Variants of an antibody Fv against a UbiC transcription regulator-associated domain-containing protein

The starting design is an antibody Fv for which modelling finds no reliable placement on its target, a UbiC transcription regulator-associated domain-containing protein from Devosiaceae. None of these binders has been made or assayed, so every structure and binding effect is a prediction.

Target sequence: MAADSEGWGMGLQFEVVDLRTDLICASEMVEGAASPEEAARRVLGIDVFRSGKRQDLVARVYWQRRGEPKNMVRLYSRPYFQ

Starting design: VH: QVQLQESGPGLVKPSETLSLTCTVSGFSMKNYDLHWVRQAPGKGLEWLGVIDNDGGTTYNTPFTSRLTISVDTSKNQFSLKLSSVTAADTAVYYCAREDLSYFAHWGQGTLVTVSS VL: EIVLTQSPDFQSVTPKEKVTITCRASQSVRRRFHWYQQKPDQSPKLLIKHASTLQSGIPSRFSGSGSGTDFTLTINSLEAEDAATYYCQQDYDVPFTFGQGTKLEIK

Co-folded model of the target and the binder:
């Protein structure tokens, strides 16, 4: 059974950059995640959200489908209304 | 090679709109957040605002009613408009790229003088 | 808004001395904290990122330390070319803010 939503496709790679560390290139490649949030959770070990306060910004996640522009999202450790 | 360069008029009359453009090269604007920072003569650095890679903007509180930051990806440019300027807006204006939370790449800066 | 207060505002220093500049944040910024050098008529230049990581191309005599609210930039064995104004900056919360600056001059 496919683990992703219909919008993400199977086998897509996500580059997760963990902004909580002081390492310059603290990024990991994640395969098979259903979403950038799932990819980030696997790397960071915490739940993450698409919106939040800047102080809760914990990750940037990049991905690119073949033939399309590269994408980036910012992910937060707490939702905006918590 | 990553480059940013500011351009625009060096003299603006009071009450008019200050308009600047930053032309970028060596990177894709879709992958970075882009900022404007200014420095009044003899003073420190003041963050003005940011346009993120999906077009969202955030402005420093004193500027929320006067500042617009916009992007034109087809021209590799992003712009600043600051309306209703006064002598207090005289400064060197910088564009800067935010890498992983820091500014490693800055434009050279352009002085804008507000004077009648 | 998070206020960054640098100390000292100004320091006249002798070459080869060790120089320490401090920056205090009005609330914790964790390690979302950076140091810049600016020489007259130049753009700011990143020295230290994430409190303690030396930027590529910056001489090893520069170092940074701290987390939370108290941060230090150290220049070990000052050189004449280090005469400049130094700024701390936080990106923990918007608006991003800079310290007021510390000007170093050579005696």
């Amino acid at each position: 059974m496919a683990a992703d939503s219909e919008g993400w496709g199977m086998g897509l790679q996500f580059e997760v950059v963990d902004l909580r560390t002081d390492l310059i290139c603290a990024s990991e490649m994640v395969e098979g995640a259903a979403s950038p949030e799932e990819a980030a959770r696997r790397v960071l070990g915490i739940d993450v959200f698409r919106s939040g306060k800047r102080q809760d910004l914990v990750a940037r996640v990049y991905w690119q489908r073949r033939g399309e522009p590269k994408n980036m999202v910012r992910l937060y450790s707490r939702p905006y209304f918590q | 090679q990553v480059q940013l360069q500011e351009s625009g008029p060096g003299l603006v009359k009071p009450s008019e709109t200050l308009s600047l453009t930053c032309t970028v090269s060596g990177f894709s604007m879709k992958n970075y957040d882009l900022h404007w920072v200014r420095q009044a003569p003899g003073k420190g650095l003041e963050w003005l605002g940011v346009i993120d890679n999906d077009g969202g903007t955030t402005y420093n509180t004193p500027f929320t009613s006067r500042l617009t930051i916009s992007v034109d990806t087809s021209k590799n440019q992003f712009s600043l408009k600051l309306s209703s300027v006064t002598a207090a807006d005289t400064a060197v204006y910088y564009c800067a790229r935010e890498d992983l939370s820091y500014f490693a790449h800055w434009g050279q800066g352009t002085l804008v003088t507000v004077s009648s | 808004e998070i206020v960054l207060t640098q100390s000292p505002d100004f320091q006249s220093v002798t070459p080869k001395e060790k120089v320490t500049i401090t920056c205090r944040a009005s609330q914790s910024v964790r390690r979302r904290f950076h140091w810049y050098q600016q020489k007259p008529d130049q753009s700011p230049k990143l020295l230290i990122k994430h409190a303690s990581t030396l930027q590529s191309g910056i001489p090893s005599r520069f170092s940074g330390s701290g987390s939370g609210t108290d941060f230090t930039l150290t220049i070990n064995s000052l050189e004449a070319e280090d005469a400049a104004t130094y700024y701390c900056q936080q990106d923990y919360d918007v608006p991003f803010t800079f310290g007021q600056g510390t000007k170093l001059e050579i005696k």

Residues are numbered sequentially along each chain, not by an antibody scheme. Binder residues are marked heavy-chain or light-chain. Each mutant is built on the best design so far, called the parent, and compared with it.

1. The interaction made by the heavy-chain K30R mutant is predicted to gain a great deal of strength over the parent. The Fv now takes a defined position, with the new CDR-H1 arginine lying against target P69 and hydrogen bonding to target N71 and the backbone of target K70. Since both side chains are positive, the gain probably comes from arginine's longer reach and its flat guanidinium group, which can donate hydrogen bonds in several directions. The edit is carried forward.

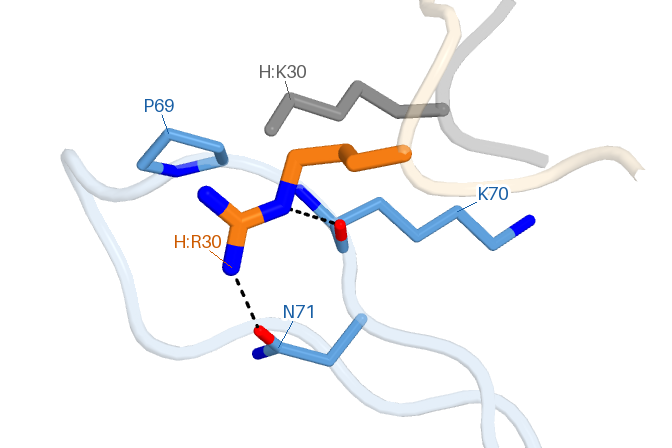
Heavy-chain K30R beside target P69, K70 and N71, with the old side chain in gray, the new one in orange and target residues in blue. The close-ups each come from a single predicted structure, whose polar contacts are dashed; the text counts only contacts that most of the models share.

2. One would expect the heavy-chain N53Y mutant to bind the target far more weakly than the parent. In CDR-H2, the asparagine rests on target M72 and hydrogen bonds to that residue's backbone and to target R74. With tyrosine, the Fv no longer settles into a dependable position. The likely reason is that a bulky ring cannot reproduce the close polar contacts of a small amide against this strand. The parent is retained.

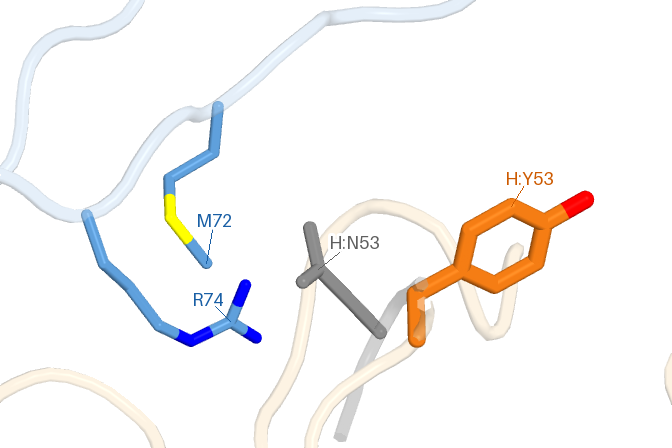
Heavy-chain N53Y with target M72 and R74.

3. Heavy-chain S101T together with light-chain V94D seems to enhance predicted affinity greatly. In CDR-H3, the serine only grazes target R54, while the threonine grazes target L19 and L57 as well. The CDR-L3 position has just a faint contact with target R54, whether valine or aspartate. Elsewhere, heavy-chain D33 comes to rest on target R74, and the backbone of heavy-chain D99 gains a hydrogen bond to target R60. The added methyl may steady the loop and the added acid may suit this basic surface, but neither edit can be credited separately. Both are carried forward.

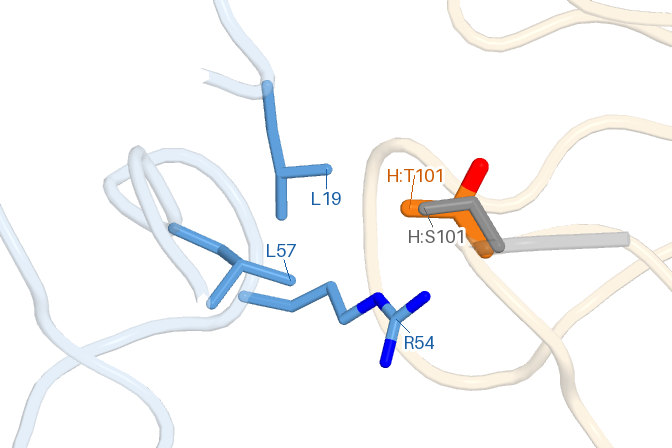
Heavy-chain S101T with target L19, R54 and L57.

4. If light-chain F96L goes ahead, the mutant is expected to match the parent as a binder. Phenylalanine and leucine both lie against target R54 from CDR-L3, which suggests that this contact needs nonpolar bulk more than it needs an aromatic ring. The edit is not kept.

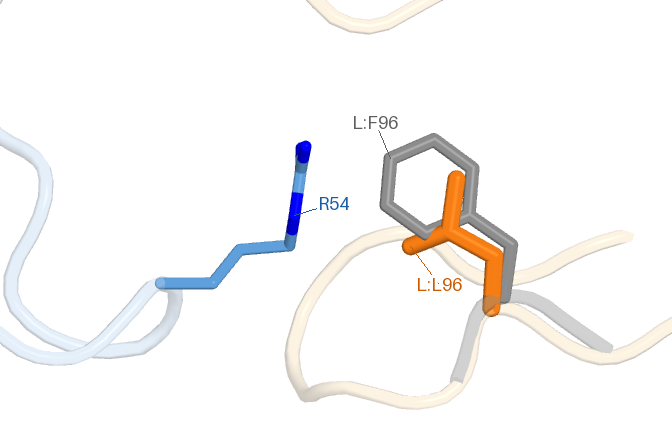
Light-chain F96L with target R54.

5. The interaction made by the heavy-chain L100R mutant is predicted to keep about the strength of the parent's. The CDR-H3 leucine touches target V17, L19 and C25. Arginine holds on to target V17, gives up target L19 and hydrogen bonds to the backbone of target C25. Its own backbone also takes over the hydrogen bond to target R60 from heavy-chain D99. The new polar contact may roughly repay the lost hydrophobic packing. The parent stays.

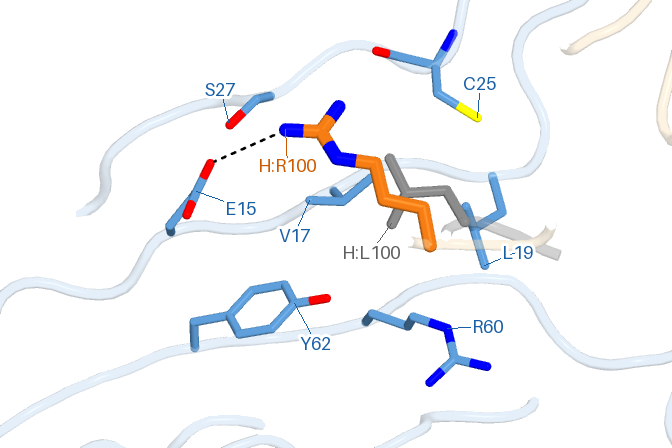
Heavy-chain L100R among target residues including V17, L19, C25 and R60.

6. One would expect the mutant carrying heavy-chain N31M and D52W to bind about as tightly as the parent. Where the asparagine contacts only target K70, methionine also spreads over target Y62, N71 and M72. Tryptophan stays against target R74 but cannot form the aspartate's salt bridge to it. Packing is also lost between heavy-chain D33 and target R74, and between heavy-chain L100 and target C25. Gains and losses may cancel, or each edit may matter little. Neither is kept.

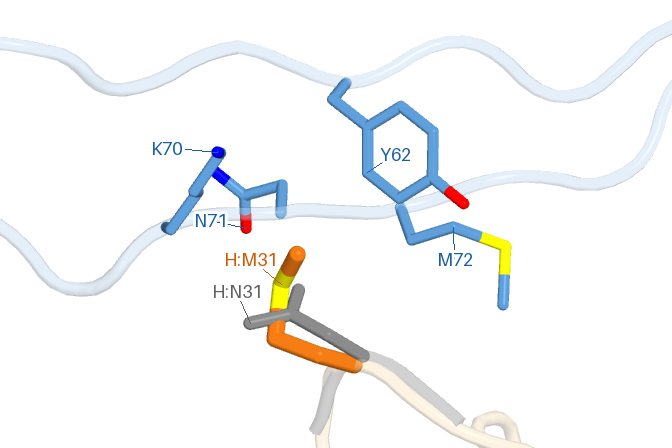
Heavy-chain N31M with target Y62, K70, N71 and M72.

7. Light-chain R31Y seems to leave computed affinity intact. The CDR-L1 arginine touches target D22 and forms a salt bridge with it, whereas tyrosine lies across target T21 and D22 with no charge pairing. Heavy-chain D33 again loses its packing against target R74. Salt bridges open to water often contribute little, which may be why a ring can stand in here. The parent is unchanged.

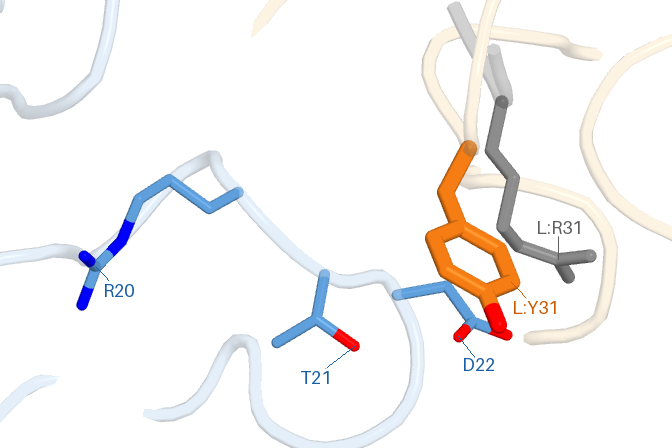
Light-chain R31Y with target R20, T21 and D22.

8. If light-chain F96D goes ahead, the parent is predicted to be the better binder. Aspartate replaces the ring's packing against target R54 with a salt bridge, and light-chain D94 also pairs with that arginine. Meanwhile, light-chain R32 loses its hydrogen bond to the backbone of target L57. Given that leucine is tolerated here, the new charge pairs probably fail to pay for removing nonpolar surface and stripping water from a carboxylate. The edit is dropped.

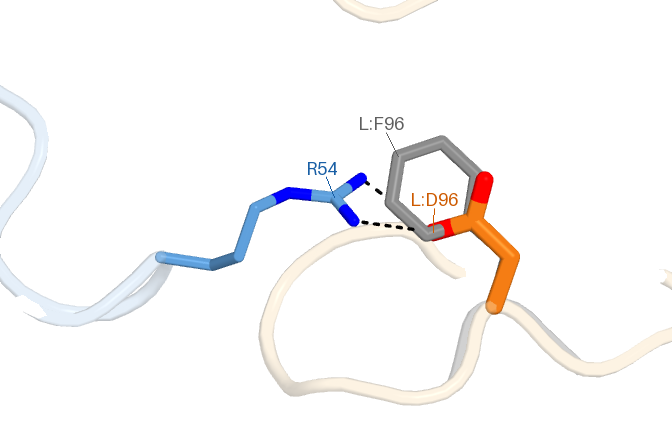
Light-chain F96D with target R54.

9. The modelled interaction of the heavy-chain D99K mutant loses a great deal of strength against the parent. The CDR-H3 aspartate hydrogen bonds to target R60 through its backbone, and with lysine no trustworthy arrangement of the complex emerges. That contact does not explain the loss, since lysine has the same backbone. Reversing the charge may repel the target's arginines or disturb the loop's shape. The aspartate stays.

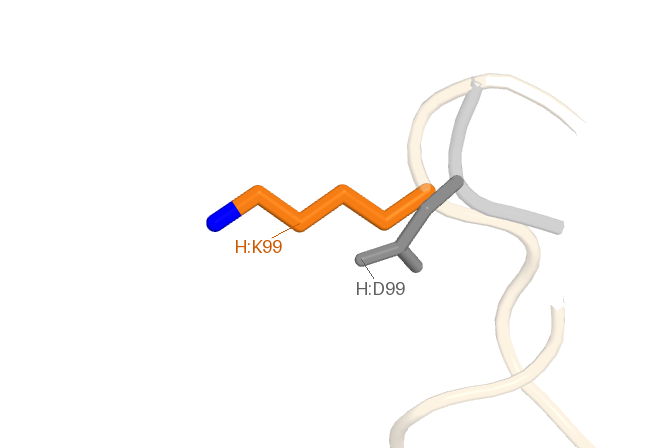
Heavy-chain D99K, with no target residue near enough to be drawn.

10. One would expect the light-chain D93N mutant to bind about as tightly as the parent. The CDR-L3 aspartate sits against target Q55 and hydrogen bonds to it, while asparagine only brushes target R54 and Q55. Contact with target C25 passes from heavy-chain L100 to light-chain H50. The aspartate's hold on the target helix appears to be dispensable. The edit is not carried forward.

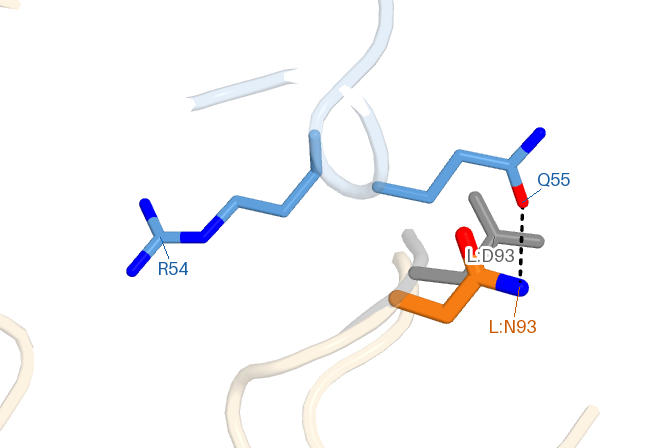
Light-chain D93N with target R54 and Q55.

11. Heavy-chain N31T seems to enhance predicted affinity. Threonine keeps the asparagine's contact with target K70, adds a hydrogen bond to that residue's backbone and reaches target Y62. Nearby, heavy-chain S28 settles onto target P69, although heavy-chain N53 stops packing against target M72. Heavy-chain L100 trades target C25 for Y62 and takes over the backbone hydrogen bond to target R60 from heavy-chain D99. A short side chain offering both a hydroxyl and a methyl plausibly seats CDR-H1 more snugly. The methionine in mutant 6 lacks the hydrogen bond, though its companion edit clouds the comparison. This mutant becomes the parent.

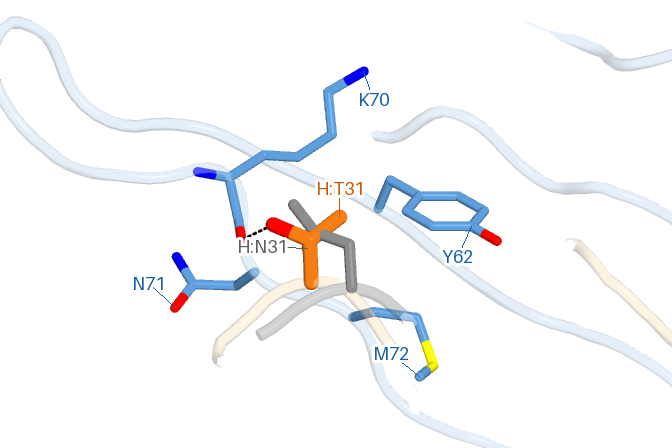
Heavy-chain N31T with target Y62, K70, N71 and M72.

12. If heavy-chain D52W and light-chain D93E go ahead, the mutant is expected to match the parent. Tryptophan again keeps contact with target R74 without the salt bridge. Glutamate loses the aspartate's hydrogen bond to target Q55 and only skims target R54 and Q55, while light-chain D94 ceases to pack against target R54. Both edited positions look permissive, at least in combination. Neither edit is kept.

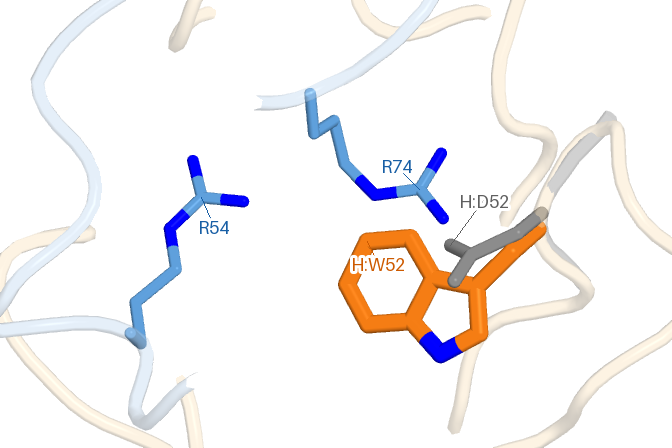
Heavy-chain D52W with target R54 and R74.

13. The interaction made by the light-chain H50P mutant is computed to keep roughly the parent's strength. The CDR-L2 histidine leans on target I24, and proline makes no lasting contact with the target. This hydrophobic contact therefore probably contributes little. The parent is retained.

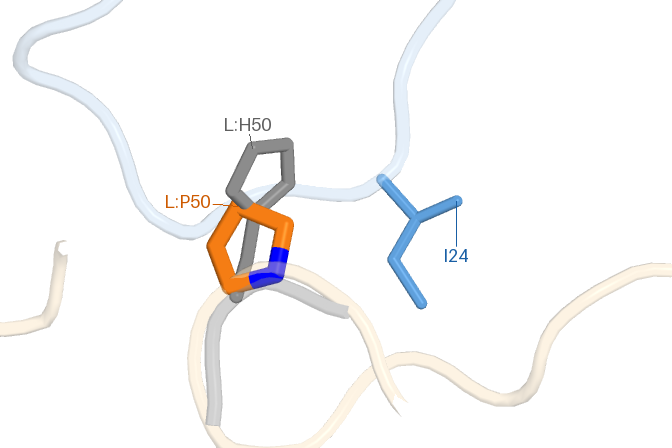
Light-chain H50P with target I24.

14. One would expect the heavy-chain D52Y mutant to bind just about as tightly as the parent. Tyrosine, like aspartate, lies against target R74, but the salt bridge is gone. With no companion edit, this is clearer evidence that the acid is replaceable. An aromatic face may interact favorably with the arginine's positive charge, which would also fit the tryptophan mutants. The edit is not kept.

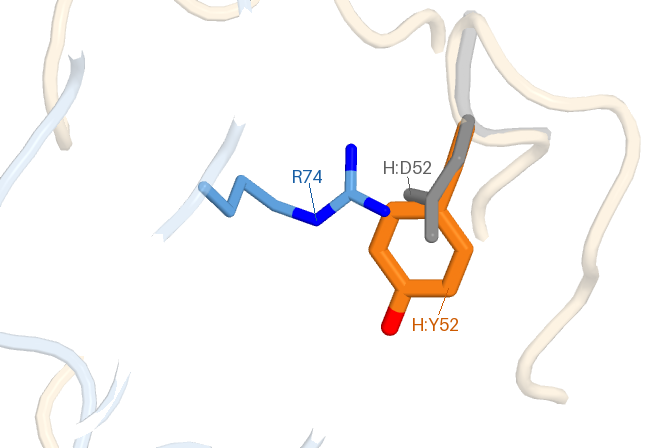
Heavy-chain D52Y with target R74.

15. Heavy-chain L100I seems to leave modelled affinity intact. Isoleucine loses the leucine's packing against target V17 and Y62 but preserves the backbone hydrogen bond to target R60. As arginine is also tolerated, the exact side chain here appears to matter little. The leucine stays.

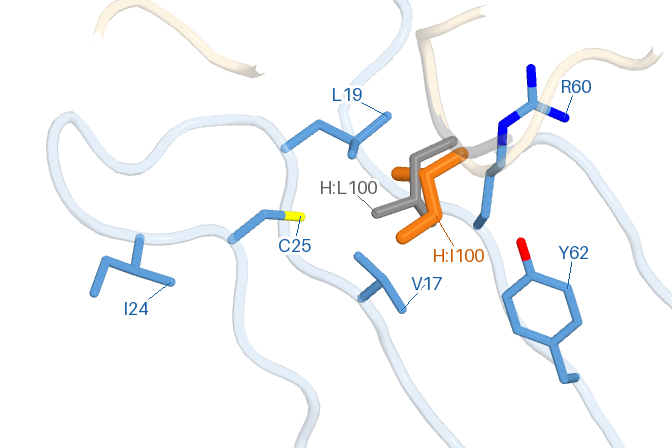
Heavy-chain L100I among target residues including V17, R60 and Y62.

16. If light-chain F96L goes ahead on the parent that now carries heavy-chain T31, the two are predicted to be evenly matched. Leucine once more takes the ring's place against target R54, and light-chain K49 picks up a contact with target I24. The result agrees with mutant 4 in suggesting that either nonpolar side chain serves. The parent is unchanged.

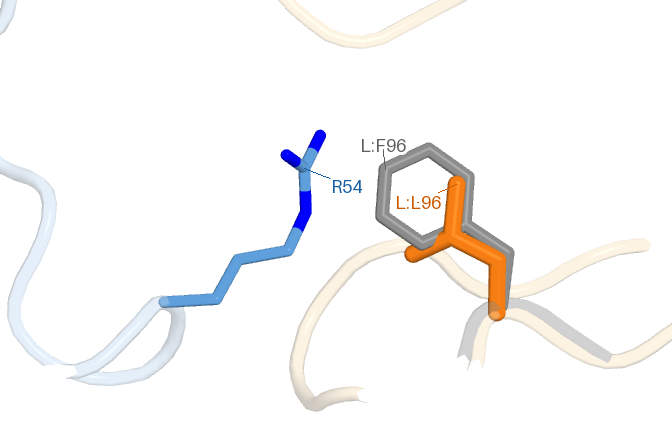
Light-chain F96L beside target R54.

17. The interaction made by the mutant with heavy-chain R30A and T101M is predicted to be far weaker than the parent's. Alanine gives up the arginine's packing against target P69 and its hydrogen bond to target N71, leaving only glancing contact along target P69 to M72. Methionine rests on target L19 as threonine does. Heavy-chain S28 and D33 lose their packing against target P69 and R74 respectively, and heavy-chain E98 loses its salt bridge to target R54. In return, light-chain D94 pairs with target R54 and the heavy-chain D99 backbone bonds to target R60. Mutant 1 makes the missing arginine a plausible cause, but the two edits cannot be separated. Both are dropped.

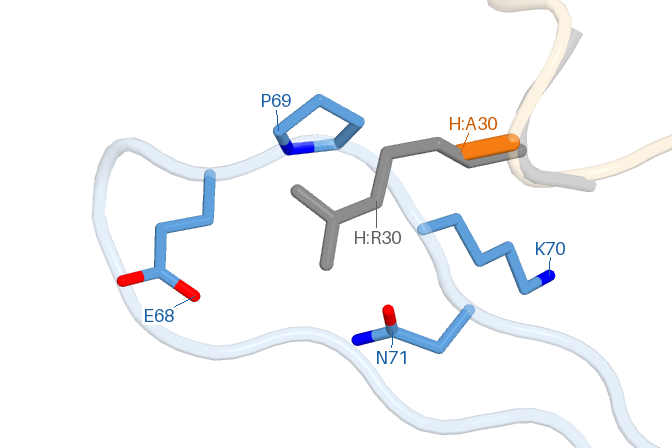
Heavy-chain R30A with target E68, P69, K70 and N71.

The best design overall is mutant 11, which carries heavy-chain K30R, N31T and S101T and light-chain V94D. It is predicted to bind far better than the starting design, and its interface is modelled with confidence.

Final design: VH: QVQLQESGPGLVKPSETLSLTCTVSGFSMRTYDLHWVRQAPGKGLEWLGVIDNDGGTTYNTPFTSRLTISVDTSKNQFSLKLSSVTAADTAVYYCAREDLTYFAHWGQGTLVTVSS VL: EIVLTQSPDFQSVTPKEKVTITCRASQSVRRRFHWYQQKPDQSPKLLIKHASTLQSGIPSRFSGSGSGTDFTLTINSLEAEDAATYYCQQDYDDPFTFGQGTKLEIK

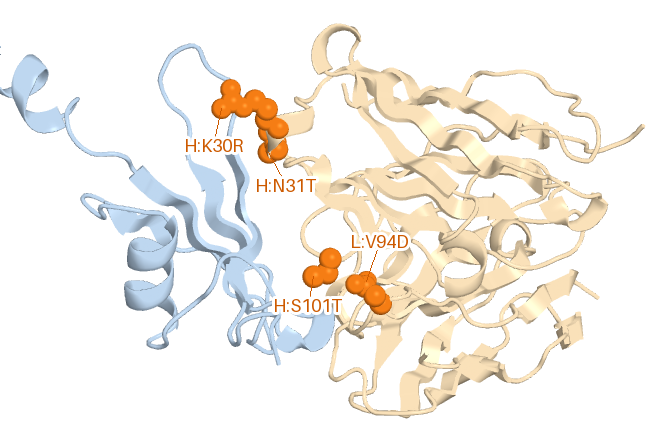
The whole final complex, with the target in pale blue, the binder in pale orange and side chains that differ from the start as orange spheres.

The predictions favor a binder that fits closely, with hydrogen bonds, along the target loop and strand from P69 to R74. That means a long donor, arginine, at heavy-chain 30, a compact threonine at heavy-chain 31 and a small amide, asparagine, at heavy-chain 53. They also favor an acidic face toward the target's arginines. Heavy-chain D33 pairs with target R60 and R74, heavy-chain D54 with target R74, heavy-chain E98 with target R54 and R60, and light-chain D91 with target R54, although none of these acids is varied here. Threonine at heavy-chain 101 and aspartate at light-chain 94 are favored as a pair, and light-chain 96 is best kept nonpolar.

Heavy-chain 52 and 100 and light-chain 31, 50 and 93 accept the replacements tried, without predicted gain. The changes to avoid are a bulky ring at heavy-chain 53, a positive charge at heavy-chain 99, lysine at heavy-chain 30, alanine there combined with methionine at heavy-chain 101, and an acid at light-chain 96, even though it forms a salt bridge.